The target is the quinol monooxygenase YgiN from Thermoactinomycetaceae, or possibly one domain of it. The site spans several strands and their neighbouring helices, and the binder is a nanobody.

Target sequence: MNTHFGMYVKFTSHKGKRDLLVKELLTAAKNLQSIEGCLLYIINSSSSDENTVWVTEVWESPEAHKASLLLEESKAAIERAKNLIISVESIELSTIGGKGL

Starting nanobody: QVQLVESGGGLVQAGGSLRLSCAASGRISISWLMGWFRQAPGKEREFVAAIEWLLGVTYYADSVKGRFTISRDNAKNTVYLQMNSLKPEDTAVYYCAAAKNWREGDLPESRYDYWGQGTQVTVSS

In silico complex, binder last:
């Protein structure tokens, strides 16, 4: 049974900066359409905390995820976003399967 | 579990430079903060510098600002500390450390979950 590399990533933005962070993350998601190793990349605004964005990610492997971060477009997106973000937390998962995959 | 291994320590004359490396064995999460602490004989261990793994934002103790530069190489799972304009007061054992999740603000020693064995830096006058 093949498993994949999953993550829940929590970004906390500076006050008033969540919409800008969402815009940057949506641009990142669009760029990932051409990346074979990315299986899912969903941006979610928290319904209860106006400064929180959750990203649901599934990758073929931890190596595929790491490789995506080394792309020049990824590095540029990180540079644009880093002044919007006050914390990053993550939960790493073995993705077993389900609808959408 | 992650193991941190420091290298690059040694003896150098005042005004000189050294570059410390900290290689992590195992996988580093994007939410990690990695950094350096140092302990001189008879003193408490003190913060030197840290870097957020994903975003690359850096933090420095006032005593090293302008002289030390922290950087990381994501591909190699390695953090570097470039130490320039070294002073005898920089003599200490330097420890690499990692914290699993980061937030802006204080970076107290108690928040770091993994520690290296330390590497000696000696600056002679």
């Amino acid at each position: 049974m093949n498993t994949h590399f999953g993550m829940y990533v929590k970004f906390t933005s500076h006050k008033g900066k969540r919409d800008l962070l969402v815009k940057e993350l949506l641009t990142a998601a669009k760029n990932l359409q051409s990346i074979e190793g990315c299986l899912l990349y969903i941006i979610n605004s928290s319904s209860s905390d106006e400064n929180t964005v959750w990203v649901t990610e599934v990758w073929e492997s931890p190596e595929a995820h790491k490789a995506s971060l080394l792309l020049e477009e990824s590095k540029a997106a990180i540079e644009r976003a880093k002044n919007l973000i006050i914390s990053v937390e993550s939960i790493e998962l073995s993705t077993i399967g389900g609808k959408g995959l | 579990q992650v193991q941190l291994v420091e290298s690059g320590g040694g003896l150098v004359q005042a005004g000189g430079s050294l570059r410390l490396s900290c290689a992590a064995s195992g996988r580093i999460s994007i939410s990690w903060l990695m950094g350096w602490f140092r302990q001189a004989p008879g003193k408490e261990r003190e913060f030197v510098a840290a870097i957020e793994w994903l975003l690359g934002v850096t933090y420095y103790a006032d005593s090293v600002k302008g002289r030390f530069t922290i950087s990381r190489d994501n591909a190699k799972n390695t953090v570097y500390l470039q130490m320039n304009s070294l002073k005898p007061e920089d003599t200490a054992v330097y420890y690499c450390a990692a914290a699993k999740n980061w937030r802006e603000g204080d970076l107290p020693e108690s928040r770091y979950d993994y520690w290296g064995q330390g590497t000696q830096v000696t600056v002679s006058s």

Numbering runs sequentially along each chain, without antibody conventions. Every structure here is computed, and every verdict on binding is a prediction rather than a measurement. Each mutant is built on the running best and compared with it.

## Mutant 1: CDR1

Problem: Binder Ile30 rests against target Val9, while Ser31 contacts target Val88 and Glu89 and hydrogen-bonds to Ser90. Are I30K and S31R enhancing, neutral or detrimental for predicted affinity?

Solution: Strongly detrimental. No reliable binding geometry emerges. Long, charged side chains probably fit poorly against this partly nonpolar surface.

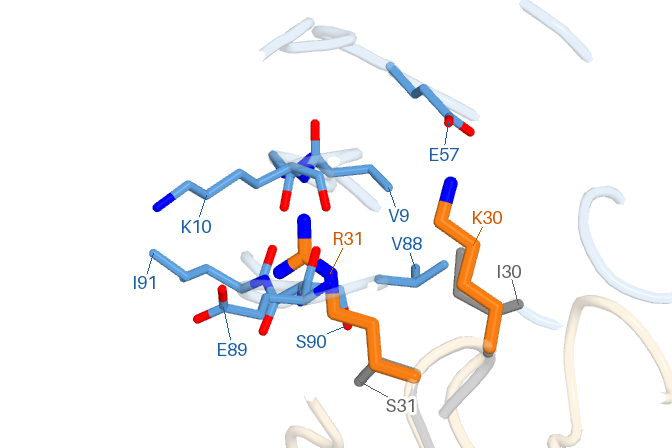
I30K and S31R overlaid on the starting pose near target Val9 and Ser90, with old side chains gray, new ones orange and target residues blue. Here and below, any dashes link polar atoms that lie close in one sampled model; the description keeps to bonds found in a majority of the models.

## Mutant 2: CDR3

Problem: Binder Asn101 touches target Glu89; Arg103 forms a salt bridge with it and contacts target Ser87. Do N101L and R103T improve predicted binding, or are they a liability?

Solution: A serious liability. Leu101 still meets Glu89, but Thr103 only grazes target Ile86. Leaving the glutamate beside a nonpolar group, without its charge partner, may be costly.

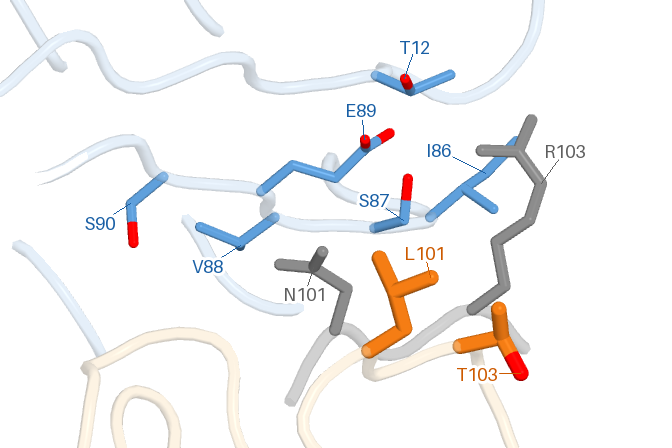
N101L and R103T near target Ser87 and Glu89.

## Mutant 3: CDR1

Problem: Binder Ser29 hydrogen-bonds to target Ser90, and Trp32 has no lasting target contact. With S29A and W32Y, is modelled binding tighter, looser or the same?

Solution: Tighter, so both mutations enter the running best. Ala29 hardly touches the target and Tyr32 makes no stable contact. However, binder Arg27 gains a hydrogen bond to target His65, and Trp102 a backbone hydrogen bond to target Ser87, suggesting that the loops settle better.

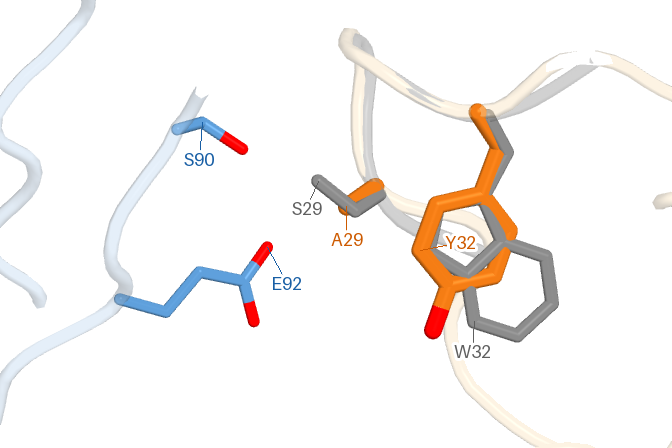
S29A and W32Y with target Ser90 and Glu92.

## Mutant 4: All three loops

Problem: Binder Ile30 contacts target Val9, and Leu55 target Lys82 and Ile85. Glu104 lies against target Ile86, their backbones hydrogen-bonded. Is predicted binding worse or better with I30F, L55V and E104R?

Solution: Much worse. Phe30 reaches further, including to target Met7 and His65; Val55 trades target Ile85 for Ile78; and Arg104 adds bonds to the target backbone. Yet binder Ser31 and Leu54 lose packing, so the bulky ring may be displacing them.

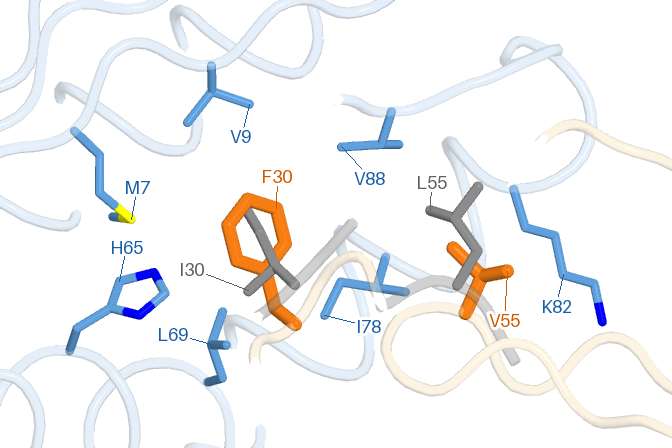
I30F and L55V among target Met7, Val9, Ile78 and Lys82.

## Mutant 5: CDR3

Problem: Binder Trp102 covers target Ile85 through Val88, pairing backbones with Val88 as Glu104 does with target Ile86. Which way does predicted binding move with W102S and E104L?

Solution: Sharply downward. Ser102 merely brushes the strand, Leu104 still touches Ile86, and both backbone pairings disappear. The broad tryptophan ring probably holds this loop in place.

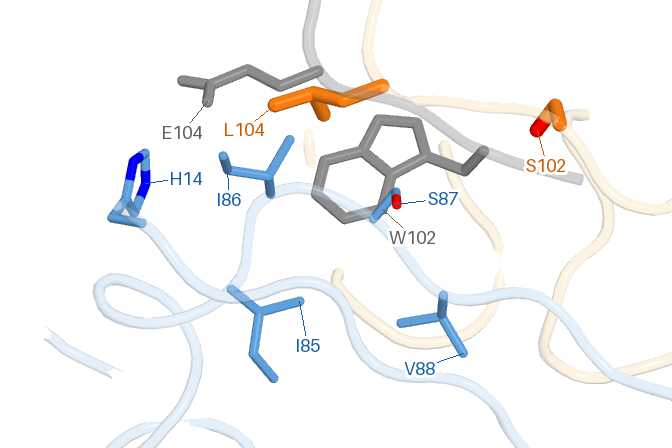
W102S and E104L beside target Ile85 through Val88.

## Mutant 6: CDR1 and CDR2

Problem: Binder Arg27 contacts target Phe5 and Pro62, hydrogen-bonds to His65 and forms a salt bridge with Glu92. Leu55 meets target Lys82 and Ile85. How would you classify the predicted effect of R27E and L55P?

Solution: Highly detrimental. The nanobody has no convincing placement. Glu27 could repel target Glu92, and proline could distort CDR2.

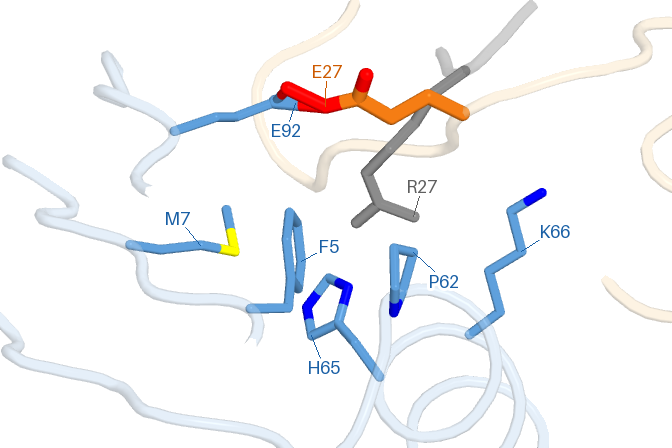
R27E near target Phe5, His65 and Glu92.

## Mutant 7: CDR1 and CDR2

Problem: Binder Ala29 grazes target Ser90 and Glu92, Leu54 contacts target Phe11 and Ile78, and Leu55 target Lys82 and Ile85. Do A29L, L54V and L55R help or hinder modelled binding?

Solution: They hinder it greatly, leaving the docking uncertain. Crowding at 29, shorter reach at 54 and a positive charge beside target Lys82 are all plausible causes.

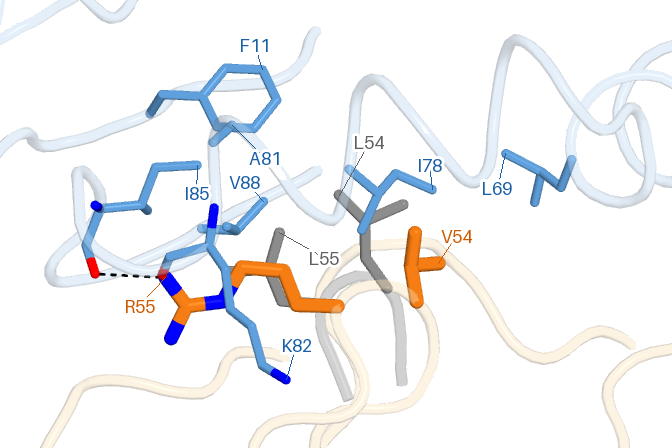
L54V and L55R near target Phe11, Ile78 and Lys82.

## Mutant 8: CDR1 and CDR2

Problem: Binder Ile30 sits on target Val9, and Leu54 on target Phe11 and Ile78. What is your verdict on I30S and L54Y: tighter, looser or the same?

Solution: Far looser by prediction, with no trustworthy arrangement of the complex. Serine gives up nonpolar surface, while tyrosine may be too large for the leucine's place.

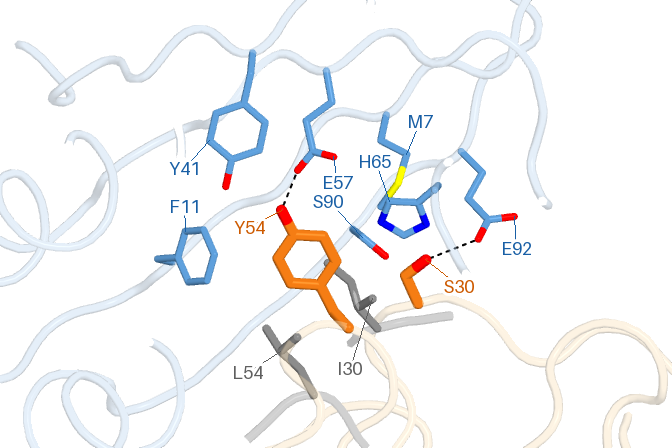
L54Y and I30S with target Met7, Phe11 and His65.

## Mutant 9: CDR1 and CDR3

Problem: Binder Ile30 touches target Val9, and Glu104 pairs backbones with target Ile86. Is predicted binding worse or better with I30V and E104R?

Solution: Neither; it is about unchanged, and the running best stays. Val30 keeps the Val9 contact. Arg104 keeps the pairing and adds hydrogen bonds to the backbone of target Lys82 and Ile85. This points toward I30F or L55V as the trouble in mutant 4.

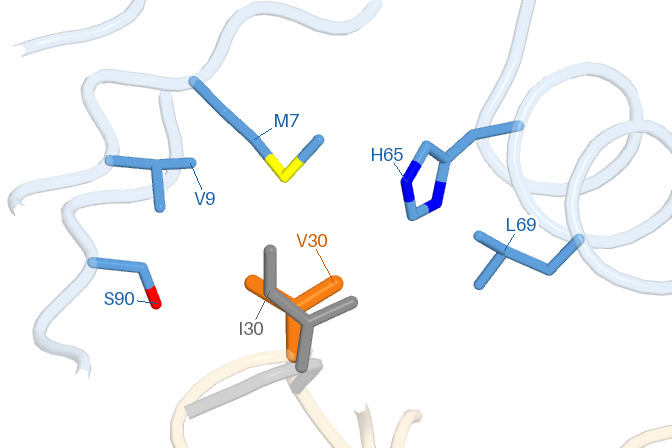
I30V near target Val9 and Leu69.

## Mutant 10: CDR1 and CDR2

Problem: Binder Arg27 bonds to target His65 and Glu92, Glu52 skims target Val88, and Leu55 contacts target Lys82 and Ile85. Where does predicted binding go with R27Q, E52D and L55F?

Solution: Downward. Gln27 loses both bonds and Asp52 has no lasting contact, while Phe55 adds target Ile78 and Ala81. The extra packing apparently cannot make up for the lost arginine.

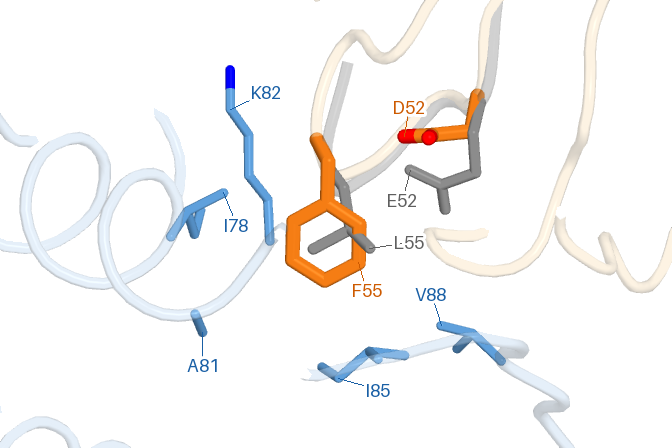
L55F and E52D near target Ile78, Lys82 and Val88.

## Mutant 11: CDR1 and CDR3

Problem: Binder Ser31 nestles against target Val88 through Ser90, hydrogen-bonding to Ser90, and Glu104 pairs with target Ile86. Are S31R and E104D enhancing, neutral or detrimental for computed affinity?

Solution: Severely detrimental. The model cannot place the binder with confidence. S31R, shared with mutant 1, is the likelier cause, since arginine needs far more room than serine.

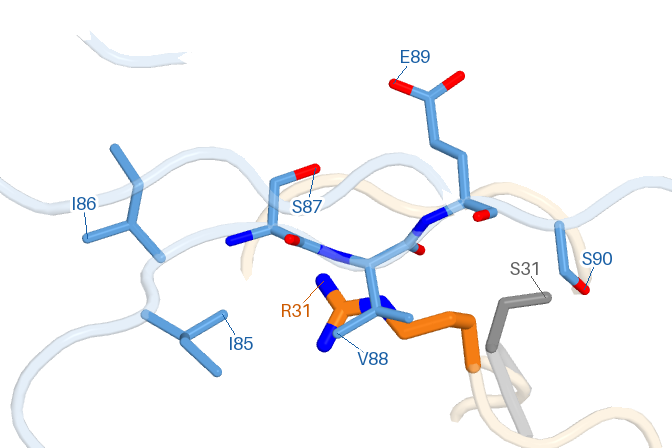
S31R overlaid on the running best's pose near target Val88 through Ser90.

## Mutant 12: CDR2 and CDR3

Problem: Binder Glu52 lightly touches target Val88, and Glu104 lies on target Ile86, backbones paired. Do E52Q and E104L improve predicted binding, or are they a liability?

Solution: They improve it, and both are carried forward. Contacts change little and do not explain the gain, though removing two charges beside nonpolar residues may help. Leu104 keeps the backbone pairing here, which implicates W102S in mutant 5.

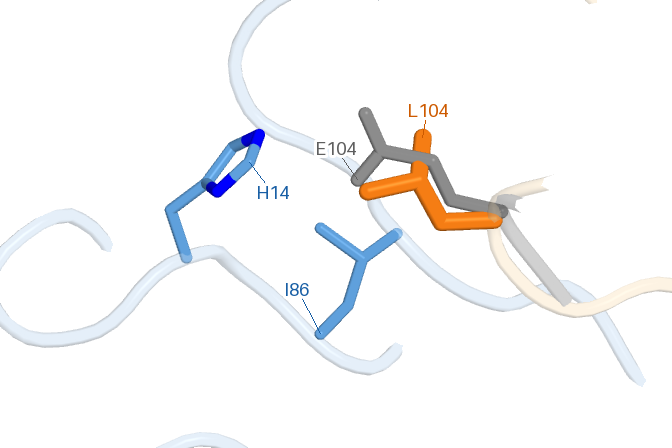
E104L beside target His14 and Ile86.

## Mutant 13: CDR1

Problem: Binder Ile30 contacts target Val9, and Ser31 hydrogen-bonds to target Ser90. Is modelled binding tighter, looser or the same with I30N and S31K?

Solution: Much looser, and no dependable pose is found. As in mutant 1, a polar group at 30 and a long chain at 31 seem mismatched to this surface.

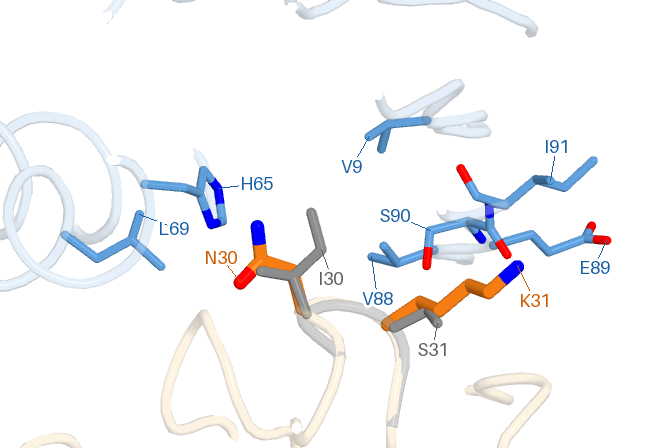
I30N and S31K overlaid on the running best's pose near target Val9 and Ser90.

## Mutant 14: CDR1 and CDR3

Problem: Binder Ser31 bonds to target Ser90, and Trp102 spans target Ile85 through Val88. Is predicted binding worse or better with S31Y and W102F?

Solution: Far worse. Tyr31 reaches target Met7, Val9 and Phe11 and hydrogen-bonds to Glu57, but the pose shifts. Binder Arg27 loses its bonds to target His65 and Glu92, and Phe102 retains only its backbone pairing. Making room for tyrosine probably pulls the other contacts apart.

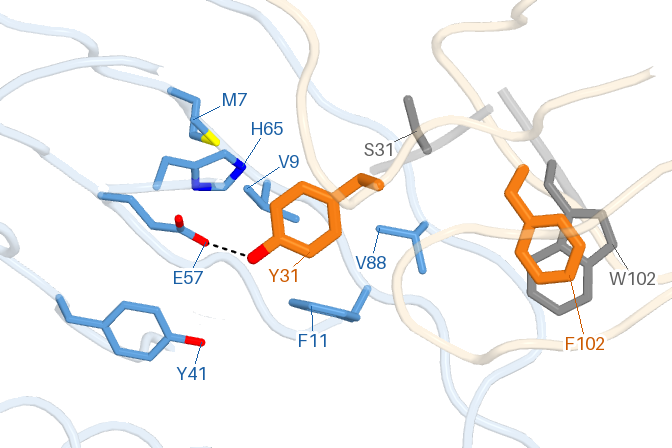
S31Y and W102F with target Phe11, Glu57 and Val88.

## Mutant 15: All three loops

Problem: Binder Ile30 meets target Val9, Val57 just brushes target Lys82, and Pro108 has no stable target contact. Which direction does predicted binding move with I30V, V57I and P108A?

Solution: Upward, and all three join the running best. Val30 keeps Val9, Ile57 packs against Lys82, and Ala108 still lacks steady contact. Hydrogen bonds rearrange, with binder Ser31 gaining one to the backbone of target Ser90. Isoleucine's longer reach may help, but no mutation is isolated.

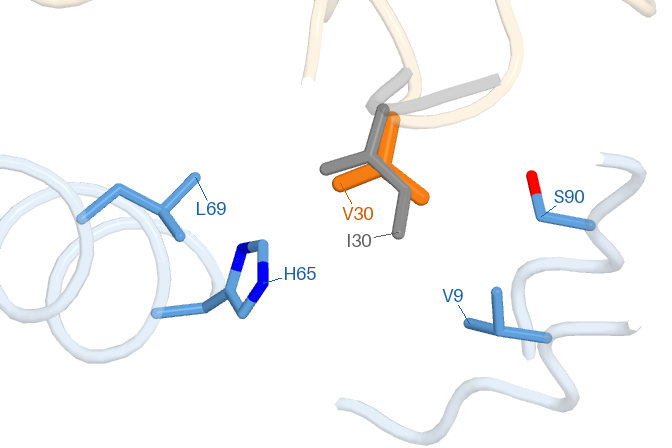
I30V near target Val9, His65 and Ser90.

## Mutant 16: CDR3

Problem: Binder Trp102 covers target Ile85 through Val88, and Leu104 lies on target Ile86; both pair with the target backbone. How would you classify the predicted effect of W102Q and L104A?

Solution: Detrimental. Gln102 only skims the strand, Ala104 still touches Ile86, and both pairings vanish. Side-chain packing probably supports these backbone bonds.

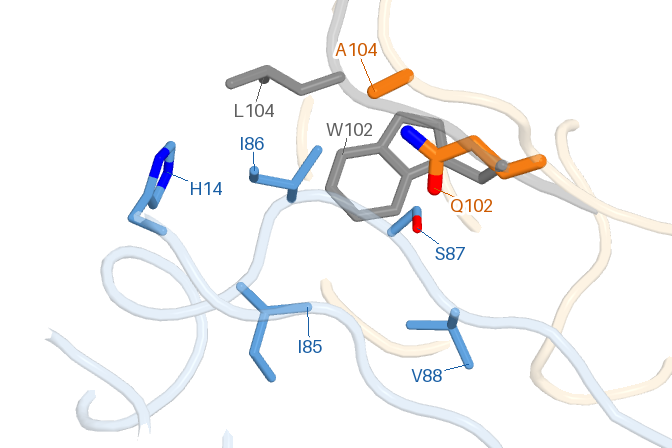
W102Q and L104A beside target Ile85 through Val88.

## What the target wants

The overall best is mutant 15, predicted to bind far better than the start. It carries S29A, I30V, W32Y, E52Q, V57I, E104L and P108A.

Final nanobody: QVQLVESGGGLVQAGGSLRLSCAASGRIAVSYLMGWFRQAPGKEREFVAAIQWLLGITYYADSVKGRFTISRDNAKNTVYLQMNSLKPEDTAVYYCAAAKNWRLGDLAESRYDYWGQGTQVTVSS

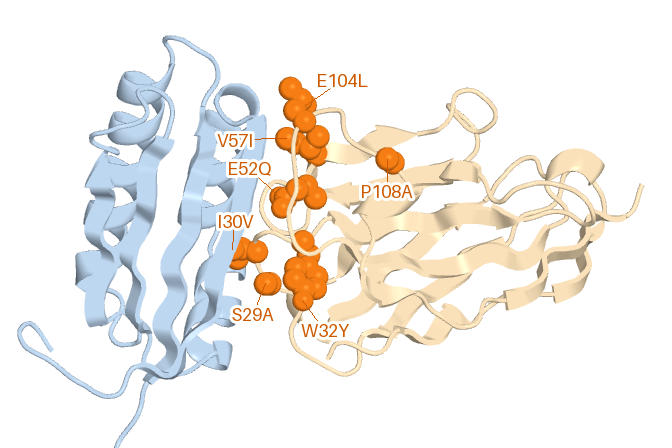
The final complex, target pale blue and binder pale orange, with side chains that differ from the start as orange spheres.

Since mutations came in groups, preferences at single positions are inferences. In CDR1, the predictions favor Arg27 facing target Glu92 and His65, alanine at 29, valine or isoleucine at 30 against target Val9, and a small serine at 31 bonding to target Ser90.

In CDR2, they favor aliphatic side chains: Leu54 on target Phe11, and Leu55 and Ile57 against target Lys82. In CDR3, they favor Trp102 and Leu104 along target Ile85 through Val88, with backbones paired, and retaining Asn101 and Arg103 nearby.

They argue against polar or aromatic residues at 30, bulk at 31, and replacing Arg27, Trp102 or the CDR2 leucines. Extra contacts appear to be worth little when they disturb these anchors.